Greasy protein surfaces pose an awkward chemical problem. Leucine, valine and phenylalanine side chains offer no hydrogen bonds to steer by, so a binder has to recognize them by shape while also accommodating the polar groups around them. The site in this run, on a PRELI/MSF1 domain-containing protein from a tetrapod, mixed such residues with lysines and threonines.

The target sequence was: MGVVLDVKNVYRYPFQEVVNSYLNKFSILNVPNVYLEEESWLDMKTRVMTLKSRCLTWAQYASLNEESVYRECKDNPNWTEFIQRGTISITGAGILNCVLETFAYTFLKQGVKKSISIMETILQERYGCPFS

The starting binder was a nanobody: QVQLVESGGGLVQAGGSLRLSCAASGSISSMNIMGWYRQAPGKQRELVAAINTEGIIKYADSVKGRFTISRDNAKNTVYLQMNSLKPGDTAVYYCNLLDFIGYELYAYWGQGTQVTVSS

Predicted structure:
Amino acid sequence: MGVVLDVKNVYRYPFQEVVNSYLNKFSILNVPNVYLEEESWLDMKTRVMTLKSRCLTWAQYASLNEESVYRECKDNPNWTEFIQRGTISITGAGILNCVLETFAYTFLKQGVKKSISIMETILQERYGCPFS
Amino acid sequence: QVQLVESGGGLVQAGGSLRLSCAASGSISSMNIMGWYRQAPGKQRELVAAINTEGIIKYADSVKGRFTISRDNAKNTVYLQMNSLKPGDTAVYYCNLLDFIGYELYAYWGQGTQVTVSS
């Protein structure tokens, strides 16, 4: 079944600013030989953005999928919650499959931490100090 | 381009101890997994223990409590302390490096070192 990591983070910026920064994050990031398939849904009335993505680069060995939701916080319209489920399954590495799946949790966790850090940087550069 | 140099194998009596070392030379990313596998005659190569750069460890059930894996990240060297050795531990022990560069995975294997446990 693979390895699953569930993540929640709150960006202390309004929904629109977080959505704009998300789009900017991908325009800045250029990683050669990485192929991604992504679908997104944005509802400005309810202030929810849903994303599904999968990495095609390692398809011979692995499946990497992410599902994410950005949503305005109920208790604070100046804050945006981020919820993500990342999954990885290793099937094409032979005797290494078990080791790779065991350590995939650490890999997903590191990737999410880096992605959140990049978003925080973009938000601060574009919109200044976060709301308290 | 990466070379793995194993040492520490040999002949030991049951109940004894051995310490294996494996040093990786060459350019290695900061995201990697080092480990030990073993292969007895007529059997498939099997995991013994693995450790990543953050110190997360996986042991095979057959060696838990008897073997200890550790690493020195500055030297790119992995160690396997083998205590309470049994004749069933007799095998060629292989060092393994899984190096993650971008989204590519590179696997390297040492030449193997013989461990023989006599009764």

Residues are numbered sequentially along each chain, not by an antibody scheme. Every structure and every change in binding described here came from computer prediction, and none was measured.

At the start, the nanobody lay against a helical stretch of the target. Its framework residues Y37, R45, L47 and W109 covered target I95, L96 and V99, while side chains from CDR1 and CDR2, the first two binding loops, gathered around target F103. CDR3 reached target L100, W58 and V34. Each round mutated the best design so far, which I call the baseline.

Round 1 made I33V/G102F, and the modelled interaction got stronger. In CDR3, G102 had only grazed target W58, whereas the new phenylalanine lay against the loop residues L29 and V31. In CDR1, the smaller V33 kept its hold on target V99 and F103 and added F107. Giving a glycine position a ring to bury is an appealing explanation, but either mutation could have contributed. Both entered the baseline.

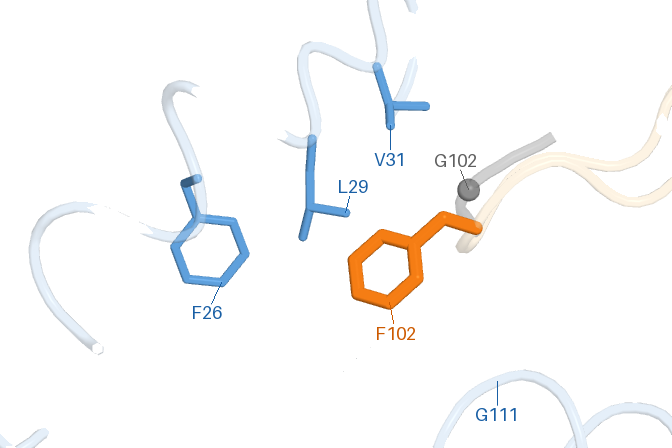
G102F near target F26, L29 and V31, with the old binder laid onto the new pose; in close-ups the old side chain is gray, the new one orange and the target's residues blue. These views use one predicted model apiece and draw its polar contacts as dashes; the text counts only contacts that most of the models share.

Round 2, N96D/L98Q/F100Y, gave a far poorer predicted binder. It had no reliable pose, so only the old contacts offer clues. In CDR3, L98 had rested on target L96 and V99, F100 had met W58, L100 and F107, and N96 sat at the edge of target L96. Bringing an amide and a negative charge up to those hydrocarbon side chains may have cost water contacts that nothing replaced.

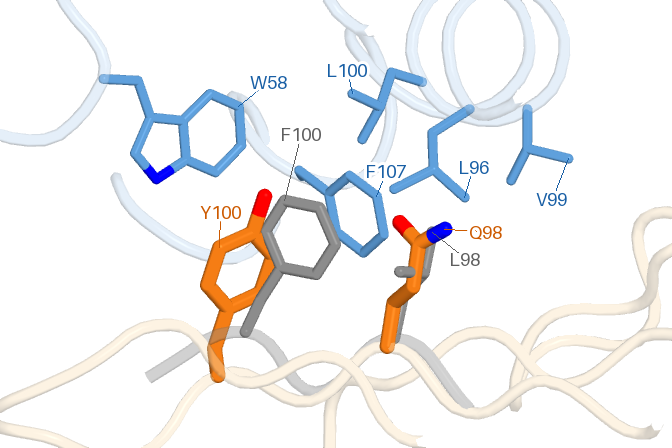
F100Y and L98Q laid onto the earlier design's pose, with target W58, L96, V99, L100 and F107.

With V33I/K58S in round 3, the nanobody was predicted to bind worse, and its placement became uncertain. Position 33 merely returned to its starting residue. In CDR2, K58 had lain along target C98 and T102. Lysine has a long hydrocarbon stem that can pack like a nonpolar residue, and serine was probably too short to do that job.

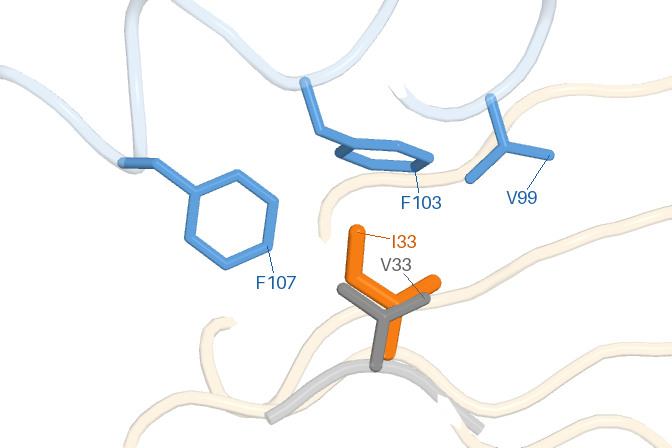
V33I beside target V99, F103 and F107.

V33T/F102M weakened the modelled interaction in round 4, again without a trustworthy pose. Threonine has nearly the shape of valine, but would bring a hydroxyl to target V99, F103 and F107. Methionine would replace the flat ring against target L29 and V31 with a flexible chain. Either could account for the loss.

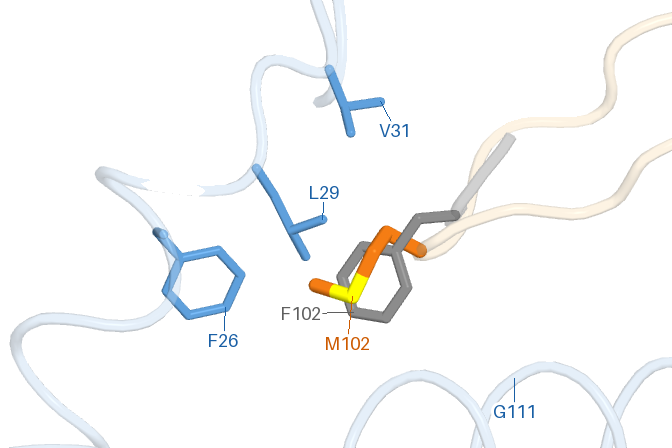
F102M with target F26, L29, V31 and G111.

Round 5 tried A50F/I56Y/F102M and also produced a poorer predicted binder, with no settled pose. In CDR2, A50 had touched target V99 and F103, and I56 had also leaned on F103. Two new rings may have crowded that spot, although the repeated loss of the binder's F102 clouds the comparison.

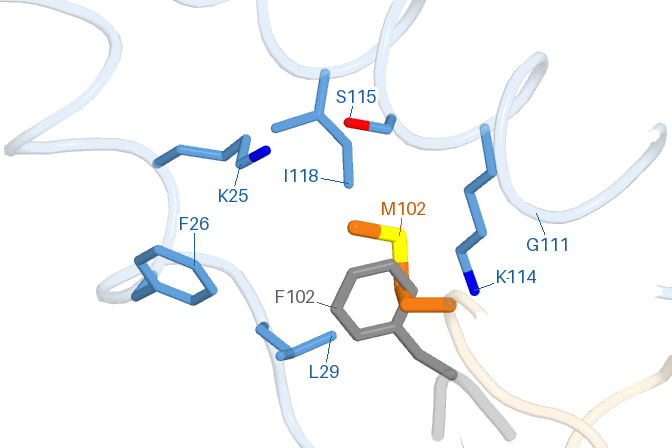
F102M among target K25, F26, L29, K114 and I118.

In round 6, N52R/I56F/N96E made the modelled interaction far weaker. No dependable pose emerged. Binder N52 and I56 had both bordered target F103, where the larger replacements may not have fitted. As in round 2, an acid was also placed near target L96. None of these rounds had displaced the round 1 baseline.

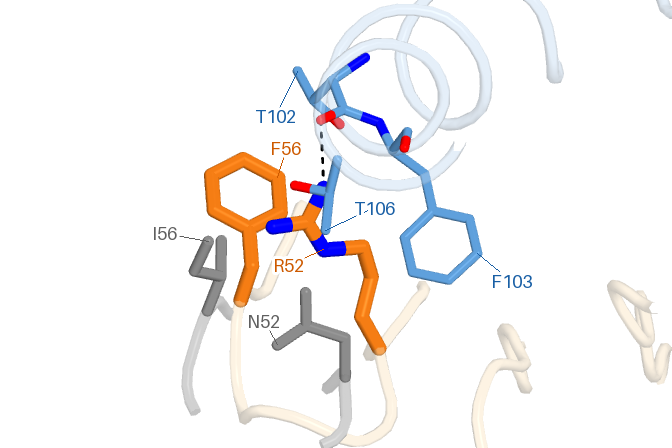
N52R and I56F with target T102, F103 and T106.

Round 7 tested A107D alone, and predicted binding was essentially unchanged. This CDR3 alanine had only brushed target L96, and the aspartate packed against it. An acid near that leucine was therefore tolerable from this position, perhaps because its charged end could stay in water. The mutation was not kept at this point.

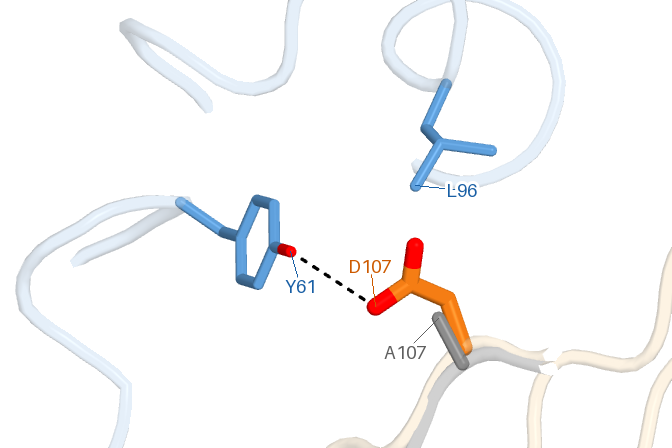
A107D near target Y61 and L96.

I56V/F100V/Y106Q, in round 8, left the modelled interaction about level. V56 still reached target F103, and V100 kept W58 and F107 while losing L100. In CDR3, Q106 gave up the tyrosine's faint touch on target N33, and E104 slipped off target V34. These positions apparently had some slack in this pose, but the baseline stayed as it was.

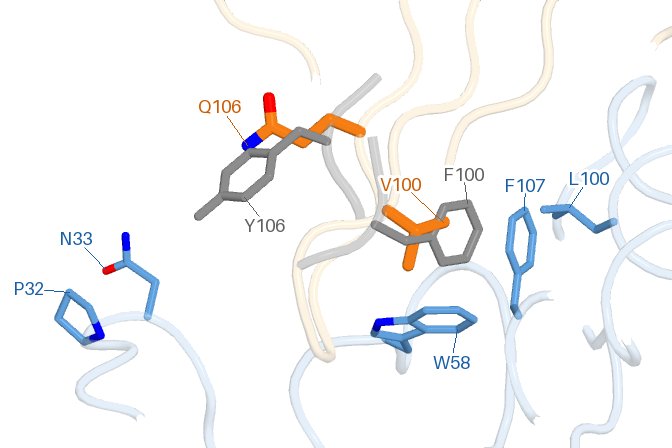
F100V and Y106Q with target N33, W58, L100 and F107.

The round 9 variant, A50V/E54Q/F100W, was predicted to bind worse and could not be placed with confidence. It enlarged binder A50 against target V99 and F103, and F100 against W58, L100 and F107. It also neutralized E54 in CDR2, which had hydrogen-bonded to target Q110. Crowding is plausible, especially as shrinking position 100 had just been tolerated, but the cause was not isolated.

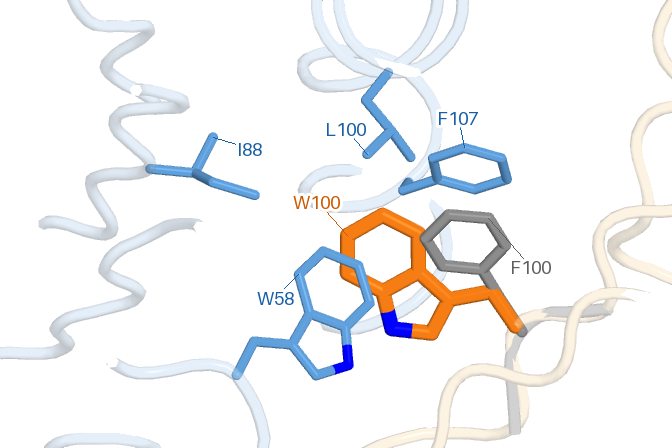
F100W laid onto the earlier design's pose, with target W58, I88, L100 and F107.

Round 10 combined N32I/F100Y/A107D into a better predicted binder. In CDR1, N32 had had no lasting contact, while isoleucine reached target F107 and Q110. Y100 kept target W58 and traded L100 and F107 for G111, and D107 again met L96. Elsewhere, binder N52 gained a hydrogen bond to target T106, and E54 formed a salt bridge with K109.

Since A107D had done little alone, the new nonpolar packing at 32 is a reasonable suspect, though unproven. The result also suggests that F100Y was not the main trouble in round 2. All three mutations were carried forward.

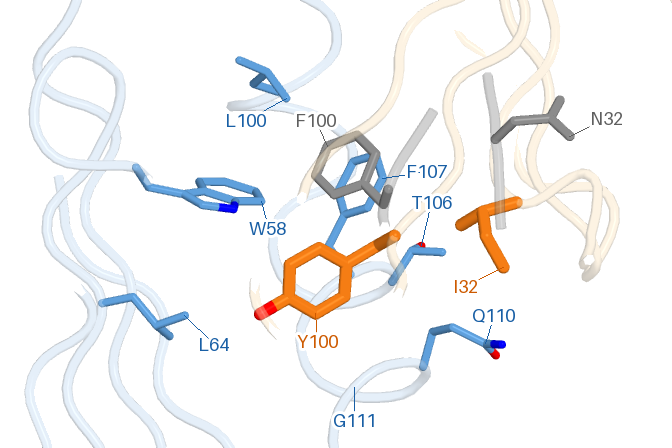
F100Y and N32I with target W58, L100, F107, Q110 and G111.

Round 11 brought I32L/L98Y, and the modelled interaction got far weaker, leaving no credible pose. Both mutations preserved much of the greasy character but changed its shape. Leucine branches farther from the backbone than the isoleucine that had met target F107 and Q110, and tyrosine may have been too bulky for the space L98 filled between target L96 and F107.

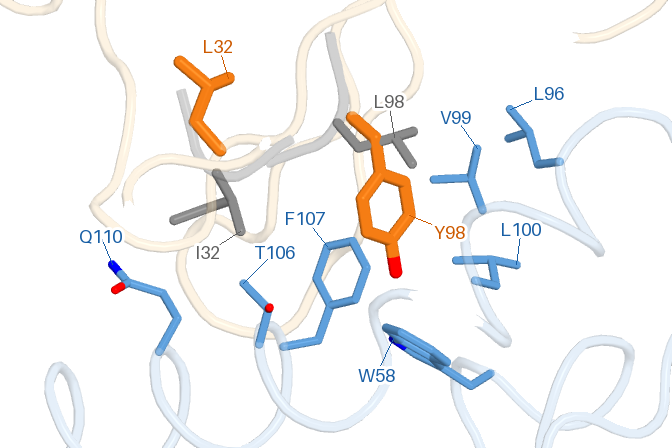
L98Y and I32L laid onto the earlier design's pose, with target L96, V99, F107 and Q110.

In round 12, the single CDR3 mutation E104L gave a far better predicted binder. The glutamate had lain against target V34 and T57. Leucine kept V34 and reached F26 on a helix, along with L36 and C55 on the strands. This nonpolar cluster would be a costly place to bury a carboxylate, and a leucine probably let the loop settle into it.

The pose shifted as well. Binder Y100 left target W58 and G111 for L64, F102 let go of V31, and in CDR1, S29 reached K114 and I32 added T106. The gain belongs to one mutation, but may have been collected across the rearranged interface. This became the baseline.

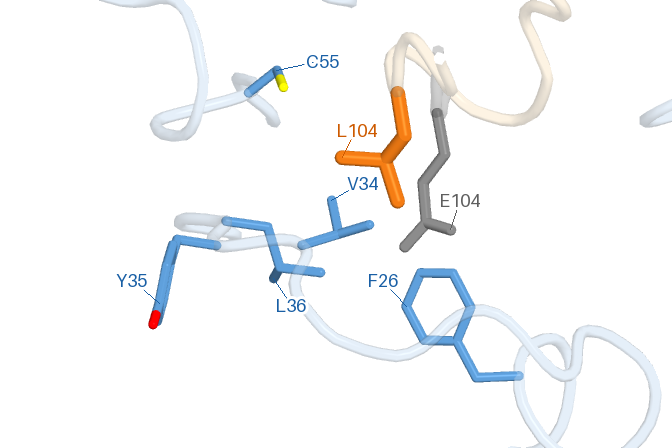
E104L with target F26, V34, L36 and C55, the old binder laid onto the new pose.

I101M/L104I/Y106F strengthened the modelled interaction in round 13. All three lay in CDR3. The longer M101 kept the isoleucine's contacts with target L29 and K114 and extended to I118. I104 held F26 and L36, exchanging V34 and C55 for V31, while F106 kept V31 and lost V34. Binder Q1 also gained a hydrogen bond to target N30, and S30 a backbone hydrogen bond to K114. A closer nonpolar fit may have helped, though the contacts do not single out a mutation. The set was kept.

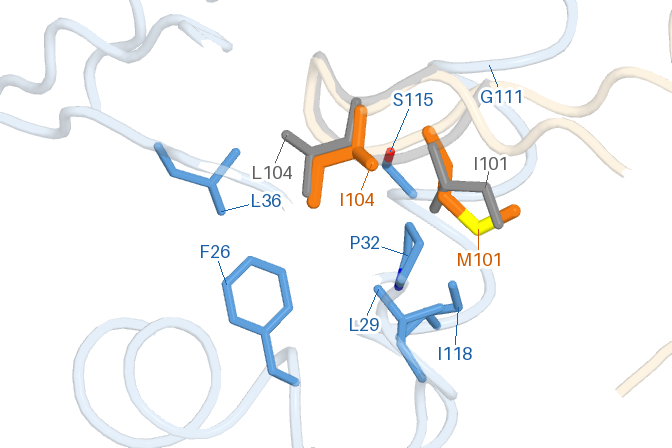
L104I and I101M with target F26, L29, L36 and I118.

Round 14, I32L/I56V/L98R, was predicted to bind far worse and yielded no reliable pose. Arginine would put a large, charged group where L98 had touched target L96, V99 and F107. That seems a likelier culprit than I56V, which had been tolerated in round 8. However, I32L again accompanied the change at 98 and might have disturbed packing on target T106, F107 and Q110.

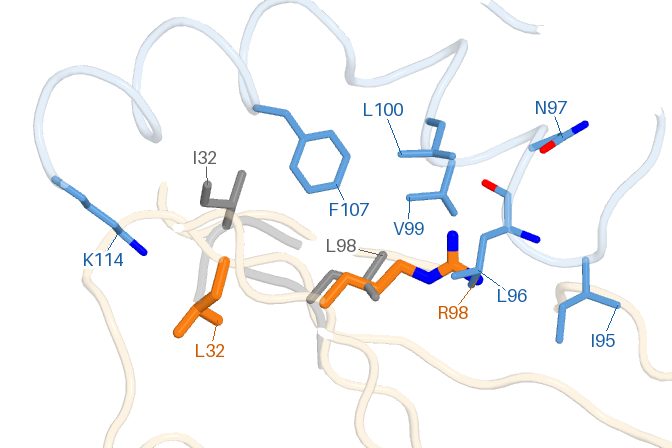
I32L and L98R laid onto the earlier design's pose, with target L96, V99, L100 and F107.

A far poorer predicted binder came from N52V/K58R/F106L in round 15, with its position on the target unresolved. Valine could not reproduce the side-chain hydrogen bonding of N52, which had been linked to target T106. Arginine would bring a broader tip to where K58 met target C98, T102 and F103, and leucine removed the ring against V31. Even modest-looking swaps may add up.

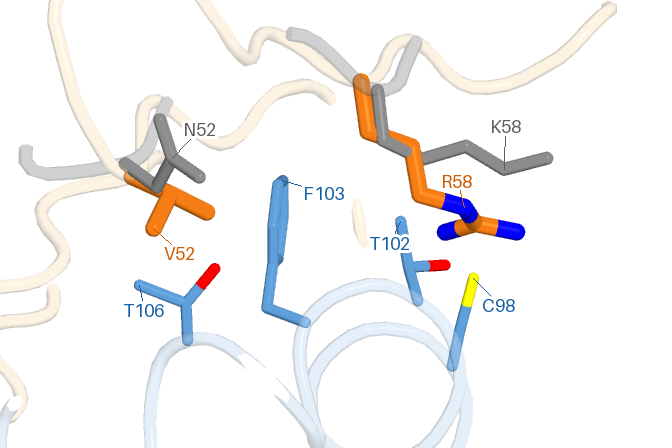
K58R and N52V laid onto the earlier design's pose, with target C98, T102, F103 and T106.

With V33M/K58Q/F102E in round 16, the modelled interaction became far weaker and no convincing pose remained. By then, binder F102 was nestled among target K25, L29, S115, I118 and M119, with a backbone hydrogen bond to S115. Glutamate would probably be poorly solvated there, despite the nearby lysine. The variant also lengthened V33 against target V99, F103 and F107 and shortened K58, so the blame cannot be assigned.

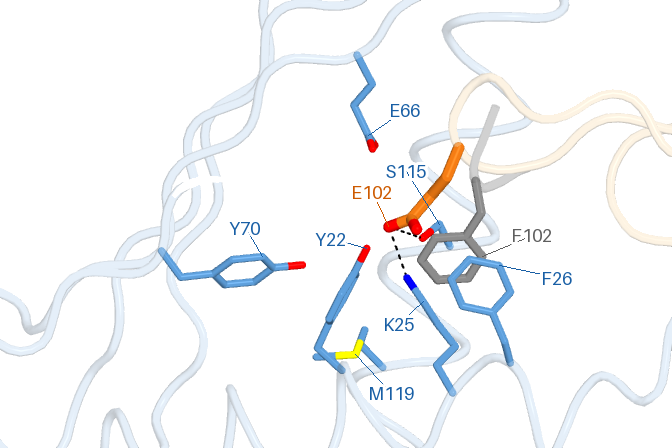
F102E with target Y22, K25, F26, S115 and M119.

The best design overall was the one from round 13. It carried N32I/I33V/F100Y/I101M/G102F/E104I/Y106F/A107D, had a confidently modelled interface, and was predicted to bind far better than the start.

Its sequence was: QVQLVESGGGLVQAGGSLRLSCAASGSISSMIVMGWYRQAPGKQRELVAAINTEGIIKYADSVKGRFTISRDNAKNTVYLQMNSLKPGDTAVYYCNLLDYMFYILFDYWGQGTQVTVSS

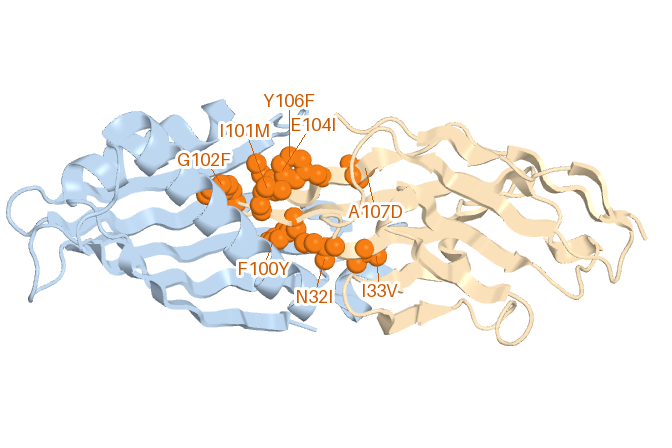
The whole final complex, with the target pale blue, the binder pale orange and the side chains that differ from the start as orange spheres.

The predictions favor a binder that covers two nonpolar regions of this target. On the helical face running from target L96 to F107, they favor compact, branched side chains at binder positions 32, 33 and 98, supported by framework L47 and W109. N52 supplies a hydrogen bond to target T106, and the long stem of K58 lies along C98, T102 and F103.

The second region takes CDR3. The clearest preference is for an aliphatic residue in place of glutamate at 104, facing target F26 and L36. Around it, the best model has methionine at 101 and phenylalanine at 102 against target L29 and I118, and tyrosine at 100 against L64, I88 and F107. Polar groups have specific partners: binder Y103 lies along the strands and hydrogen-bonds to target E38 and the E66 backbone link, and D99 forms a salt bridge with K114.

The predictions discourage polar or bulky replacements for binder L98, acids at 96, extra bulk around target F103, and giving up K58 or the ring at 102. Those cautions all come from combined mutations, so they are less certain than the preference at 104.